# Substitutions in a minibinder against SAGA-associated factor 29

The surface this binder covered on SAGA-associated factor 29 from Stichopus japonicus had two parts: a patch of tyrosines and threonines, and a neighboring stretch of strands and loops rich in acidic side chains. All structures and binding changes here were computed, with no measurement to confirm them.

Target sequence: MRRGVLMNLLQQAAATLPLFIPKLGERPPPLCGAISAENSYIAKMGDLVAARVKERDGDENWILAEVLNFQSSTNKYEIMDIDEKEKSTRHQLSKRKVVPLPLMRANPETDPDAVFIKGDVVMALYPQTTCFYRGLVEIPPSGPREEYSVLFEDNSYADGYSPSLRVAQRYVVQVKETKRK

Starting binder, 92 residues: SEFEKKLEELRELLEEVKEILDERMKYYMSEEGKGEPFLPMPEAPYLKYKINKGFYKLEDAAKEEGVEIPEDVEDLYEELLDIIKNYLESLQ

In silico complex, binder last:
């Protein structure tokens, strides 16, 4: 898929993410904005996730992927890179290598606890790519349709951070904490 | 054939990446690009991921069908991969 067509699809997916509108006393549910999924949560077929995949050269990348299946017998997801044209290239990954993306946007005016705040360390989709990288929230969204401003960790710059870059709520998730092995 | 489809897909990808790297190098060498990095660090591993994935799929198809990968494709892949790898090493 050409890069420009893919980027338009990603922008449209971010724009169509439903907004959480709380009723009286209702708190934002898991996967609303920055609210994490519960440990028992299984992302559904068609859901978008950040997935940690290891290539033949040994490099690991957090890629934007689509869930194809979850096999309860092996306790593993089957996922496919969002940039794939064919489902023949599939990855089987344990849950610890998969981070579900938000299912809803949060309005920070009504639900400020459902967005990351300045200084939070996050994983965010790097602009013009389909990969997630570690960064710092510089400016959180101030309204339901606004994006984050993120400073990505980037050794190519003298101070170790990218210039400020915009990333939609759909593509900003918590850093995945895993047990050491 | 599956090999021929993957070969055409990889040629398109490698040419796209080559255009990106060539444009970045021209900018990097220009006065306008003074003080800017050749590539943002996240973009370098992303491009590497893309071309490796495309090449591995072609290798698998070539092995399954008993054909050889054209030398021009192998050479271009290795050239682009080396540019990206050398850049990433320079950041460490």

The binder's second helix supplied most of the interface. Its P42, P45 and Y46 lay on the patch around target Y126, T129 and Y133, while its Y49 and several lysines faced the acidic stretch. Each step was made on the template, meaning the best design up to that point.

## Step 1: E16L, L39A, E43A and Y56I

Relative to the template, this set was predicted to be highly detrimental to binding. In the binder's second helix, E43 had formed a salt bridge with target R3, and Y56 had rested against target R56. Binder E16 and L39 had only grazed the target. The variant could not be placed reliably, so no single substitution could be blamed, and it was dropped.

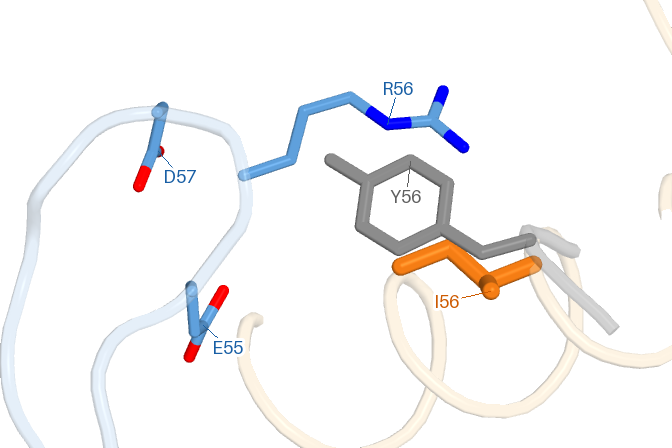
Binder Y56I beside target E55, R56 and D57, with the old side chain gray, the new one orange and target residues blue. Dashes in these pictures mark polar contacts in a single prediction; the text goes by what most predictions agree on, which may be fewer bonds.

## Step 2: E9A, L39I, Y49F and N52Q

These substitutions were computed to be very unfavorable for binding, and gave no dependable pose. Binder E9 and L39 had been peripheral, but Y49 and N52 had hydrogen-bonded to target D81 and D57, respectively. Phenylalanine lacks tyrosine's hydroxyl and glutamine is longer than asparagine, so even these conservative swaps may have broken the bonds.

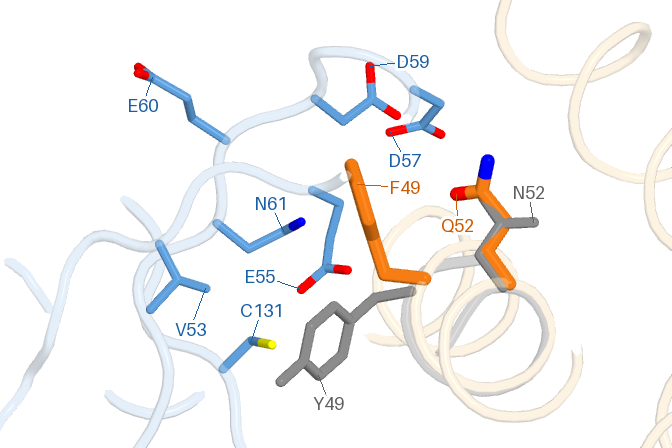
Binder Y49F and N52Q, laid onto the template's pose, near target E55, D57 and N61.

## Step 3: P37M, K50R, N52S and K53E

With this change, the binder's predicted hold became far looser. Binder K53 had paired with target D81 and E84, so a glutamate there plausibly turned attraction into repulsion. Binder P37, K50 and N52 had also touched the target, however, and the modelled complex was too uncertain to show what survived.

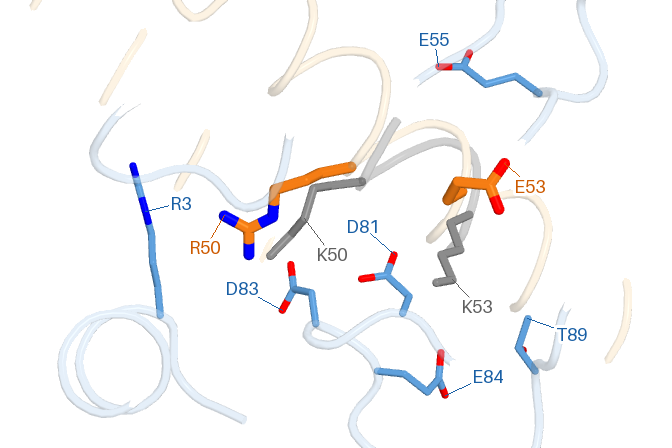
Binder K50R and K53E near target D81, D83 and E84.

## Step 4: E36L, K48E, Y56R and L91M

When these entered the template, predicted binding was greatly weakened, and no trustworthy pose emerged. Binder K48 had bridged to target D57 and D59, and binder Y56 had leaned on target R56. Substituting them this way would bring like charges together at both sites, a possible cause that could not be separated from E36L and L91M.

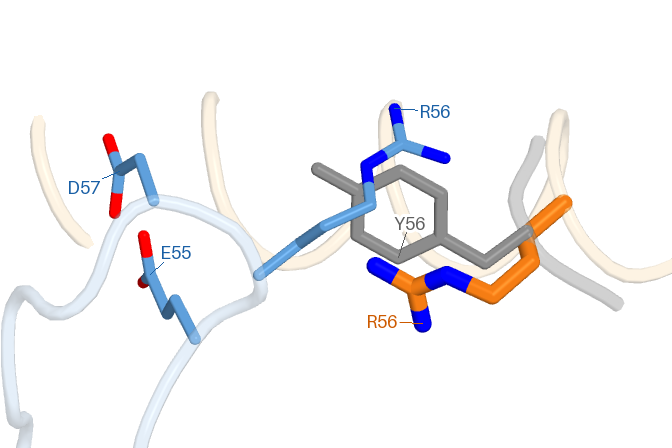
Binder Y56R beside target E55, R56 and D57.

## Step 5: P40I

The thing to know about P40I is that it sharply weakened the modelled interaction. This proline, in the loop just before the binder's second helix, had sat against target Y126, whereas isoleucine met target Y157. The backbone hydrogen bond from binder P42 to target Y133 disappeared, as did the salt bridge from binder E43 to target R3. The bulky, branched side chain may have displaced the start of the helix.

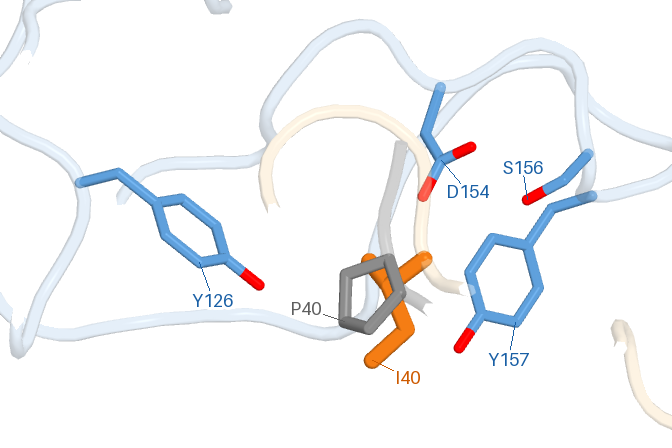
Binder P40I among target Y126, D154, S156 and Y157.

## Step 6: E9Y, L39A, N52R and L91Y

The binder with these substitutions was predicted to underperform the template badly. Binder N52 had hydrogen-bonded to target D57, and L91, in the third helix, had touched target S156. Larger residues might have crowded either site, but without a credible pose the cause stayed open.

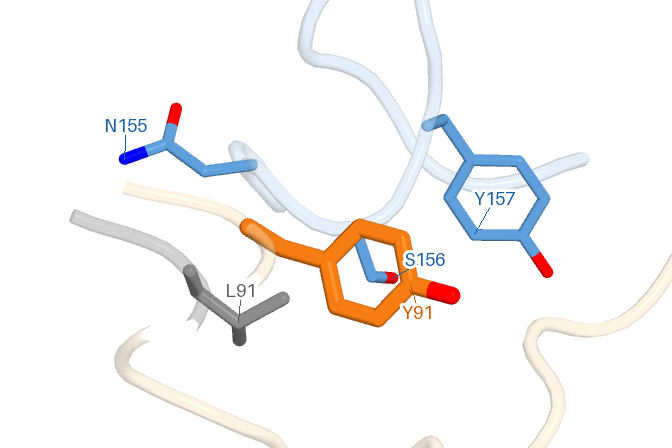
Binder L91Y near target N155, S156 and Y157.

## Step 7: Y46R

Y46R alone was likely, by prediction, to be severely detrimental to binding. The tyrosine, in the binder's second helix, had lain across target T129, T130 and C131, and with arginine the binder found no convincing placement. This suggested that the site needed a broad ring, which a flexible, charged side chain could not replace.

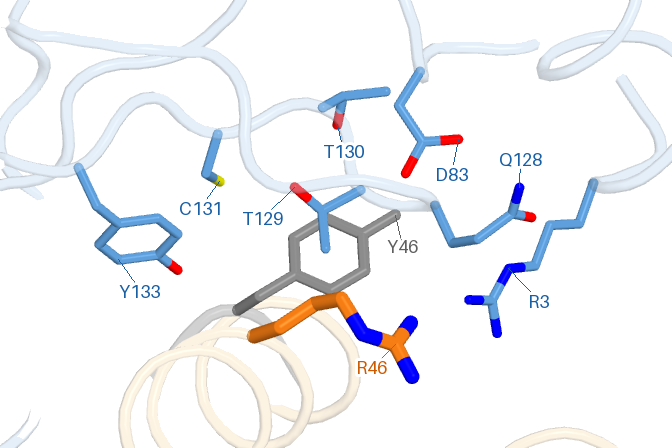
Binder Y46R with target T129, T130, C131 and Y133.

## Step 8: E2K, P37H, Y49H and Y87Q

This combination was modelled as strongly unfavorable for binding. Binder H49 hydrogen-bonded to target E55 and still touched N61, but lost tyrosine's contacts with target I63 and D81. Binder H37 gained a hydrogen bond to the target S156 backbone while leaving Y157, and binder K2 and Q87 made no lasting contact.

Binder P40 also parted from target Y126, and binder E43 from target R3. The new hydrogen bonds apparently could not offset these losses.

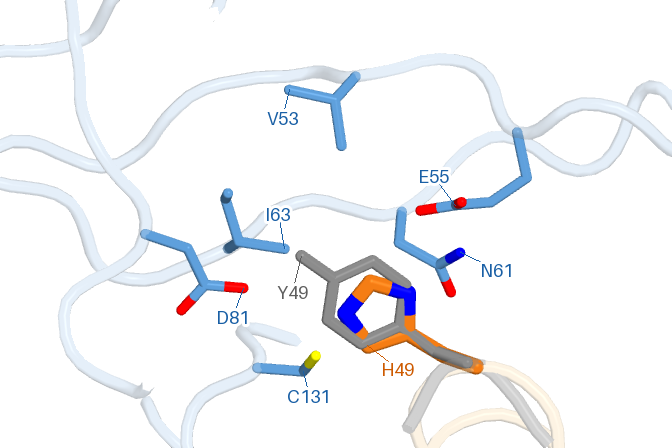
Binder Y49H among target E55, N61, I63 and D81.

## Step 9: I20S, K48G, K50R and Y56H

The computed effect of this change was a much looser hold, so the starting design remained the template. Binder I20, in the first helix, had pressed against target R3, and binder K48 had paired with target D57 and D59. Serine and glycine remove most or all of those side chains and can destabilize helices, though no reliable pose was available to check that explanation.

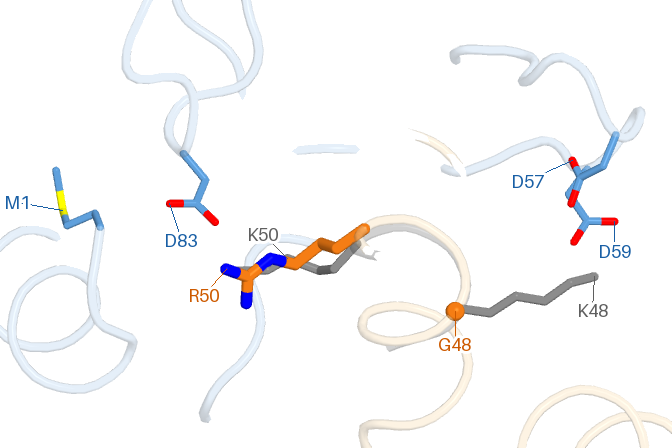
Binder K48G and K50R, laid onto the template's pose, near target D57, D59 and D83.

## Step 10: M25Y, E43F, K50R and E78F

When these were introduced, predicted binding improved, and the variant became the template. Binder position 43 traded its salt bridge with target R3 for phenylalanine packing against target T129, while binder E16 took over the pairing with R3. Binder R50 kept the bridge to target D83, despite lying near the positive R3.

Binder positions 25 and 78 had no persistent target contact before or after. The new ring at 43 was a plausible contributor, but the gain belonged to the whole set.

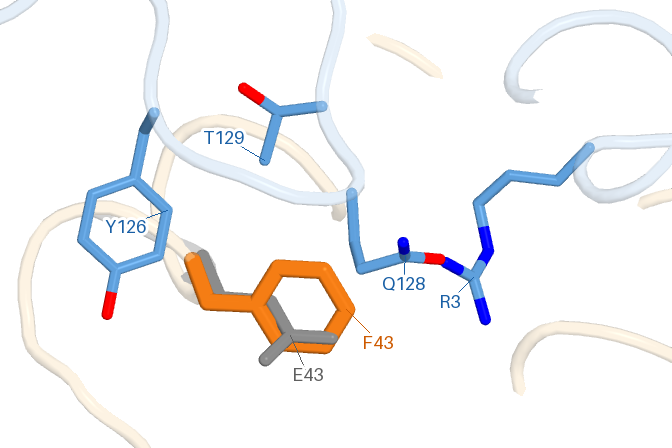
Binder E43F near target R3, Y126, Q128 and T129.

## Step 11: K5R

The point about K5R is that it left the predicted interaction about the same. In the binder's first helix, lysine had formed a salt bridge with target E86, which arginine only brushed, while binder R50 gained packing against target R3. The bridge seemed dispensable, but with no improvement K5 stayed.

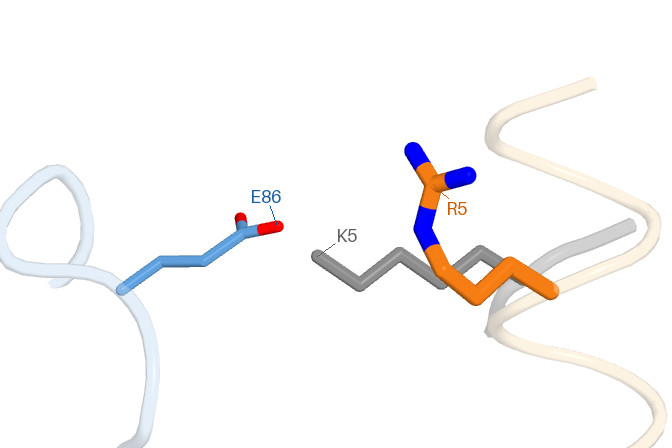
Binder K5R beside target E86.

## Step 12: P45Q

The binder with P45Q was predicted to outbind the template, and replaced it. Glutamine rested against target Y133, as proline had. Nearby, binder M41 gained contact with target N155, and binder P40 eased away from target Y126. These shifts did not clearly explain the gain, although removing a proline restores a backbone NH and may have let the second helix settle better.

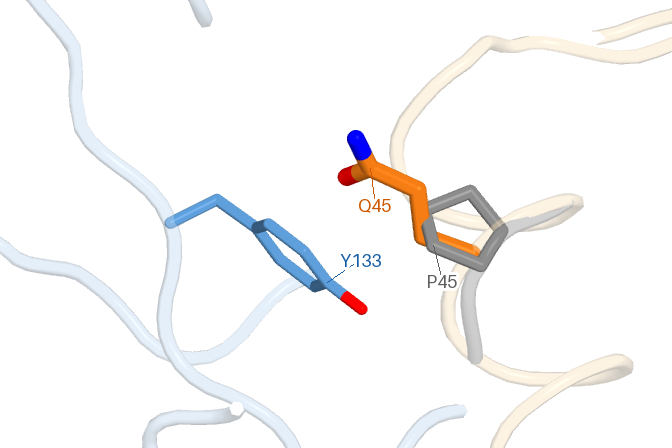
Binder P45Q beside target Y133.

## Step 13: Y56K

Relative to the new template, Y56K was expected to be neutral for binding, and was not kept. Lysine gave up the ring's contact with target R56, and binder R50, N52 and D60 lost polar links to the target. In exchange, binder L39 made a backbone hydrogen bond to target S156, and binder K53 and K57 settled against target E84 and T89. The gains and losses may have cancelled.

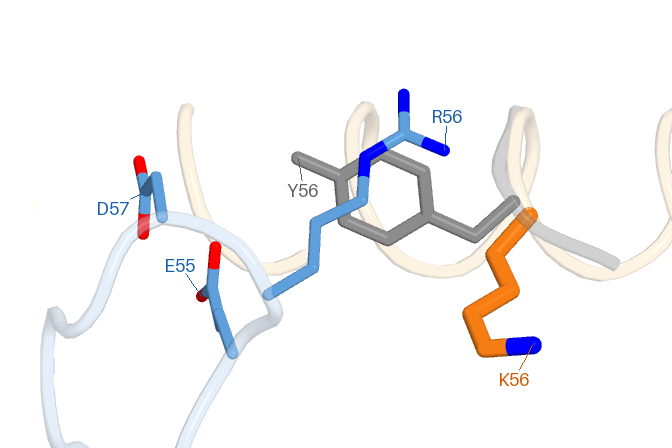
Binder Y56K near target E55, R56 and D57.

## Step 14: P37F, P42L, Y49K and Y56W

This set was predicted to be unfavorable for binding, and was discarded. Binder K49 formed salt bridges with target D81 and D83 but lost the ring's contact with E55. Binder L42 additionally reached target F152, and binder W56 spread across target E55, R56 and D57.

Against that, binder F37 lost proline's packing with target S156 and Y157, and binder Q45 and Y46 lost their contacts with target Y133. Disturbing the fit around Y133 may have cost more than the additions returned.

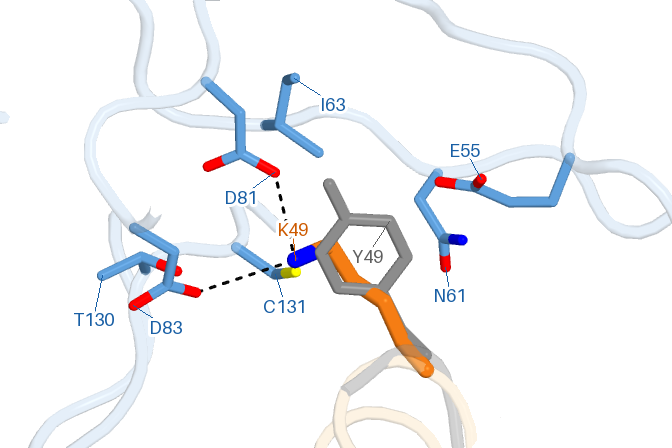
Binder Y49K among target N61, I63, D81, D83 and C131.

## Step 15: P40G

With P40G, the modelled hold was neither tighter nor looser, so proline stayed. In this template, binder P40 only skimmed target Y126, D154, S156 and Y157, and glycine still grazed D154 and S156. The trouble with P40I may therefore have been added bulk more than loss of proline, although the templates differed.

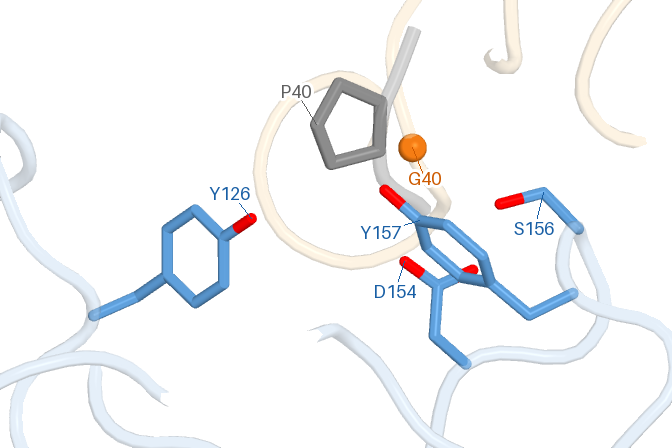
Binder P40G among target Y126, D154, S156 and Y157.

## Step 16: K48Y

When K48Y went into the template, predicted binding was essentially unchanged, and it was not carried forward. Tyrosine replaced the salt bridge to target D59 with packing, and hydrogen-bonded to target D57 as binder N52 let go of it. A positive charge seemed optional here if another side chain engaged those acids.

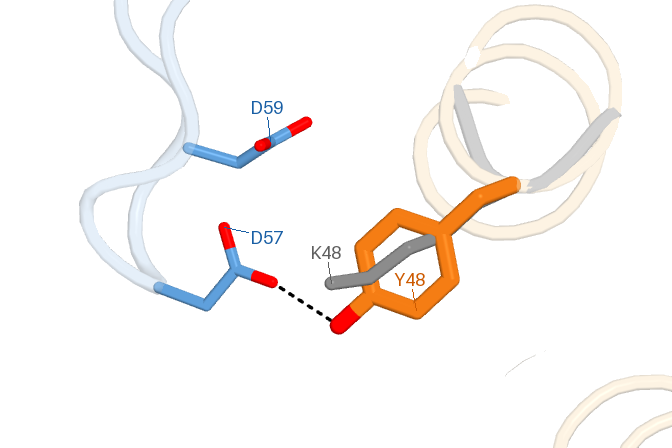
Binder K48Y beside target D57 and D59.

## Step 17: R50Y

The binder with R50Y matched the template in predicted binding, and arginine was retained. Tyrosine lost the salt bridge to target D83, but lay against target R3 without arginine's like charge. Binder K53 picked up D83, which probably helped cover the loss.

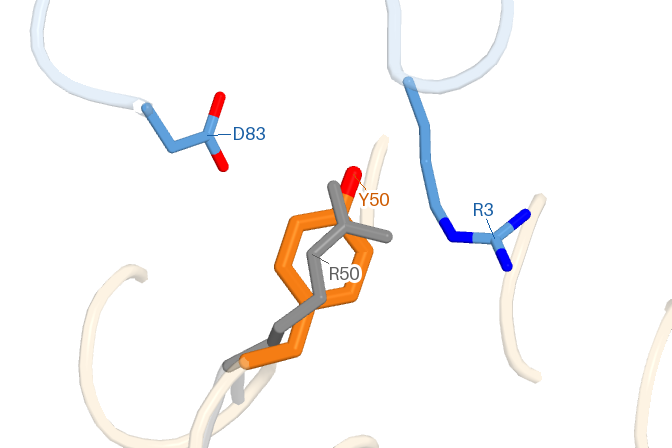
Binder R50Y near target R3 and D83.

## The final design

The best design came from step 12 and carried M25Y, E43F, P45Q, K50R and E78F. It was predicted to bind far better than the start, with a confidently modelled interface.

Final sequence: SEFEKKLEELRELLEEVKEILDERYKYYMSEEGKGEPFLPMPFAQYLKYRINKGFYKLEDAAKEEGVEIPEDVEDLYFELLDIIKNYLESLQ

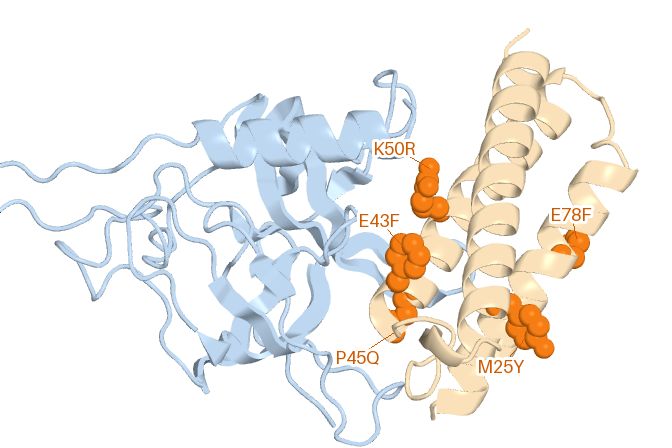
The whole final complex, with the target pale blue, the binder pale orange and side chains that differ from the start as orange spheres.

## What this target wants from a binder

The predictions favored a helix presenting rings to the target's uncharged patches and positive side chains to its acids. The clearest case was binder Y46, against target T129 to C131. Around it, the best design placed P42 and Q45 on target Y133 and F43 on target T129, with glutamine preferred to proline at 45. Binder Y49 combined packing with a hydrogen bond to target D81, and binder K53 paired with target D81 and E84. Every variant altering Y49 or K53 fared worse, though always alongside other substitutions.

Binder positions 5, 48, 50 and 56 each tolerated an alternative, and position 40 accepted glycine. The predictions argued against isoleucine at 40 and arginine at 46 and, less directly, against acidic residues at 48 or 53 and changes that pulled the helix away from target Y133.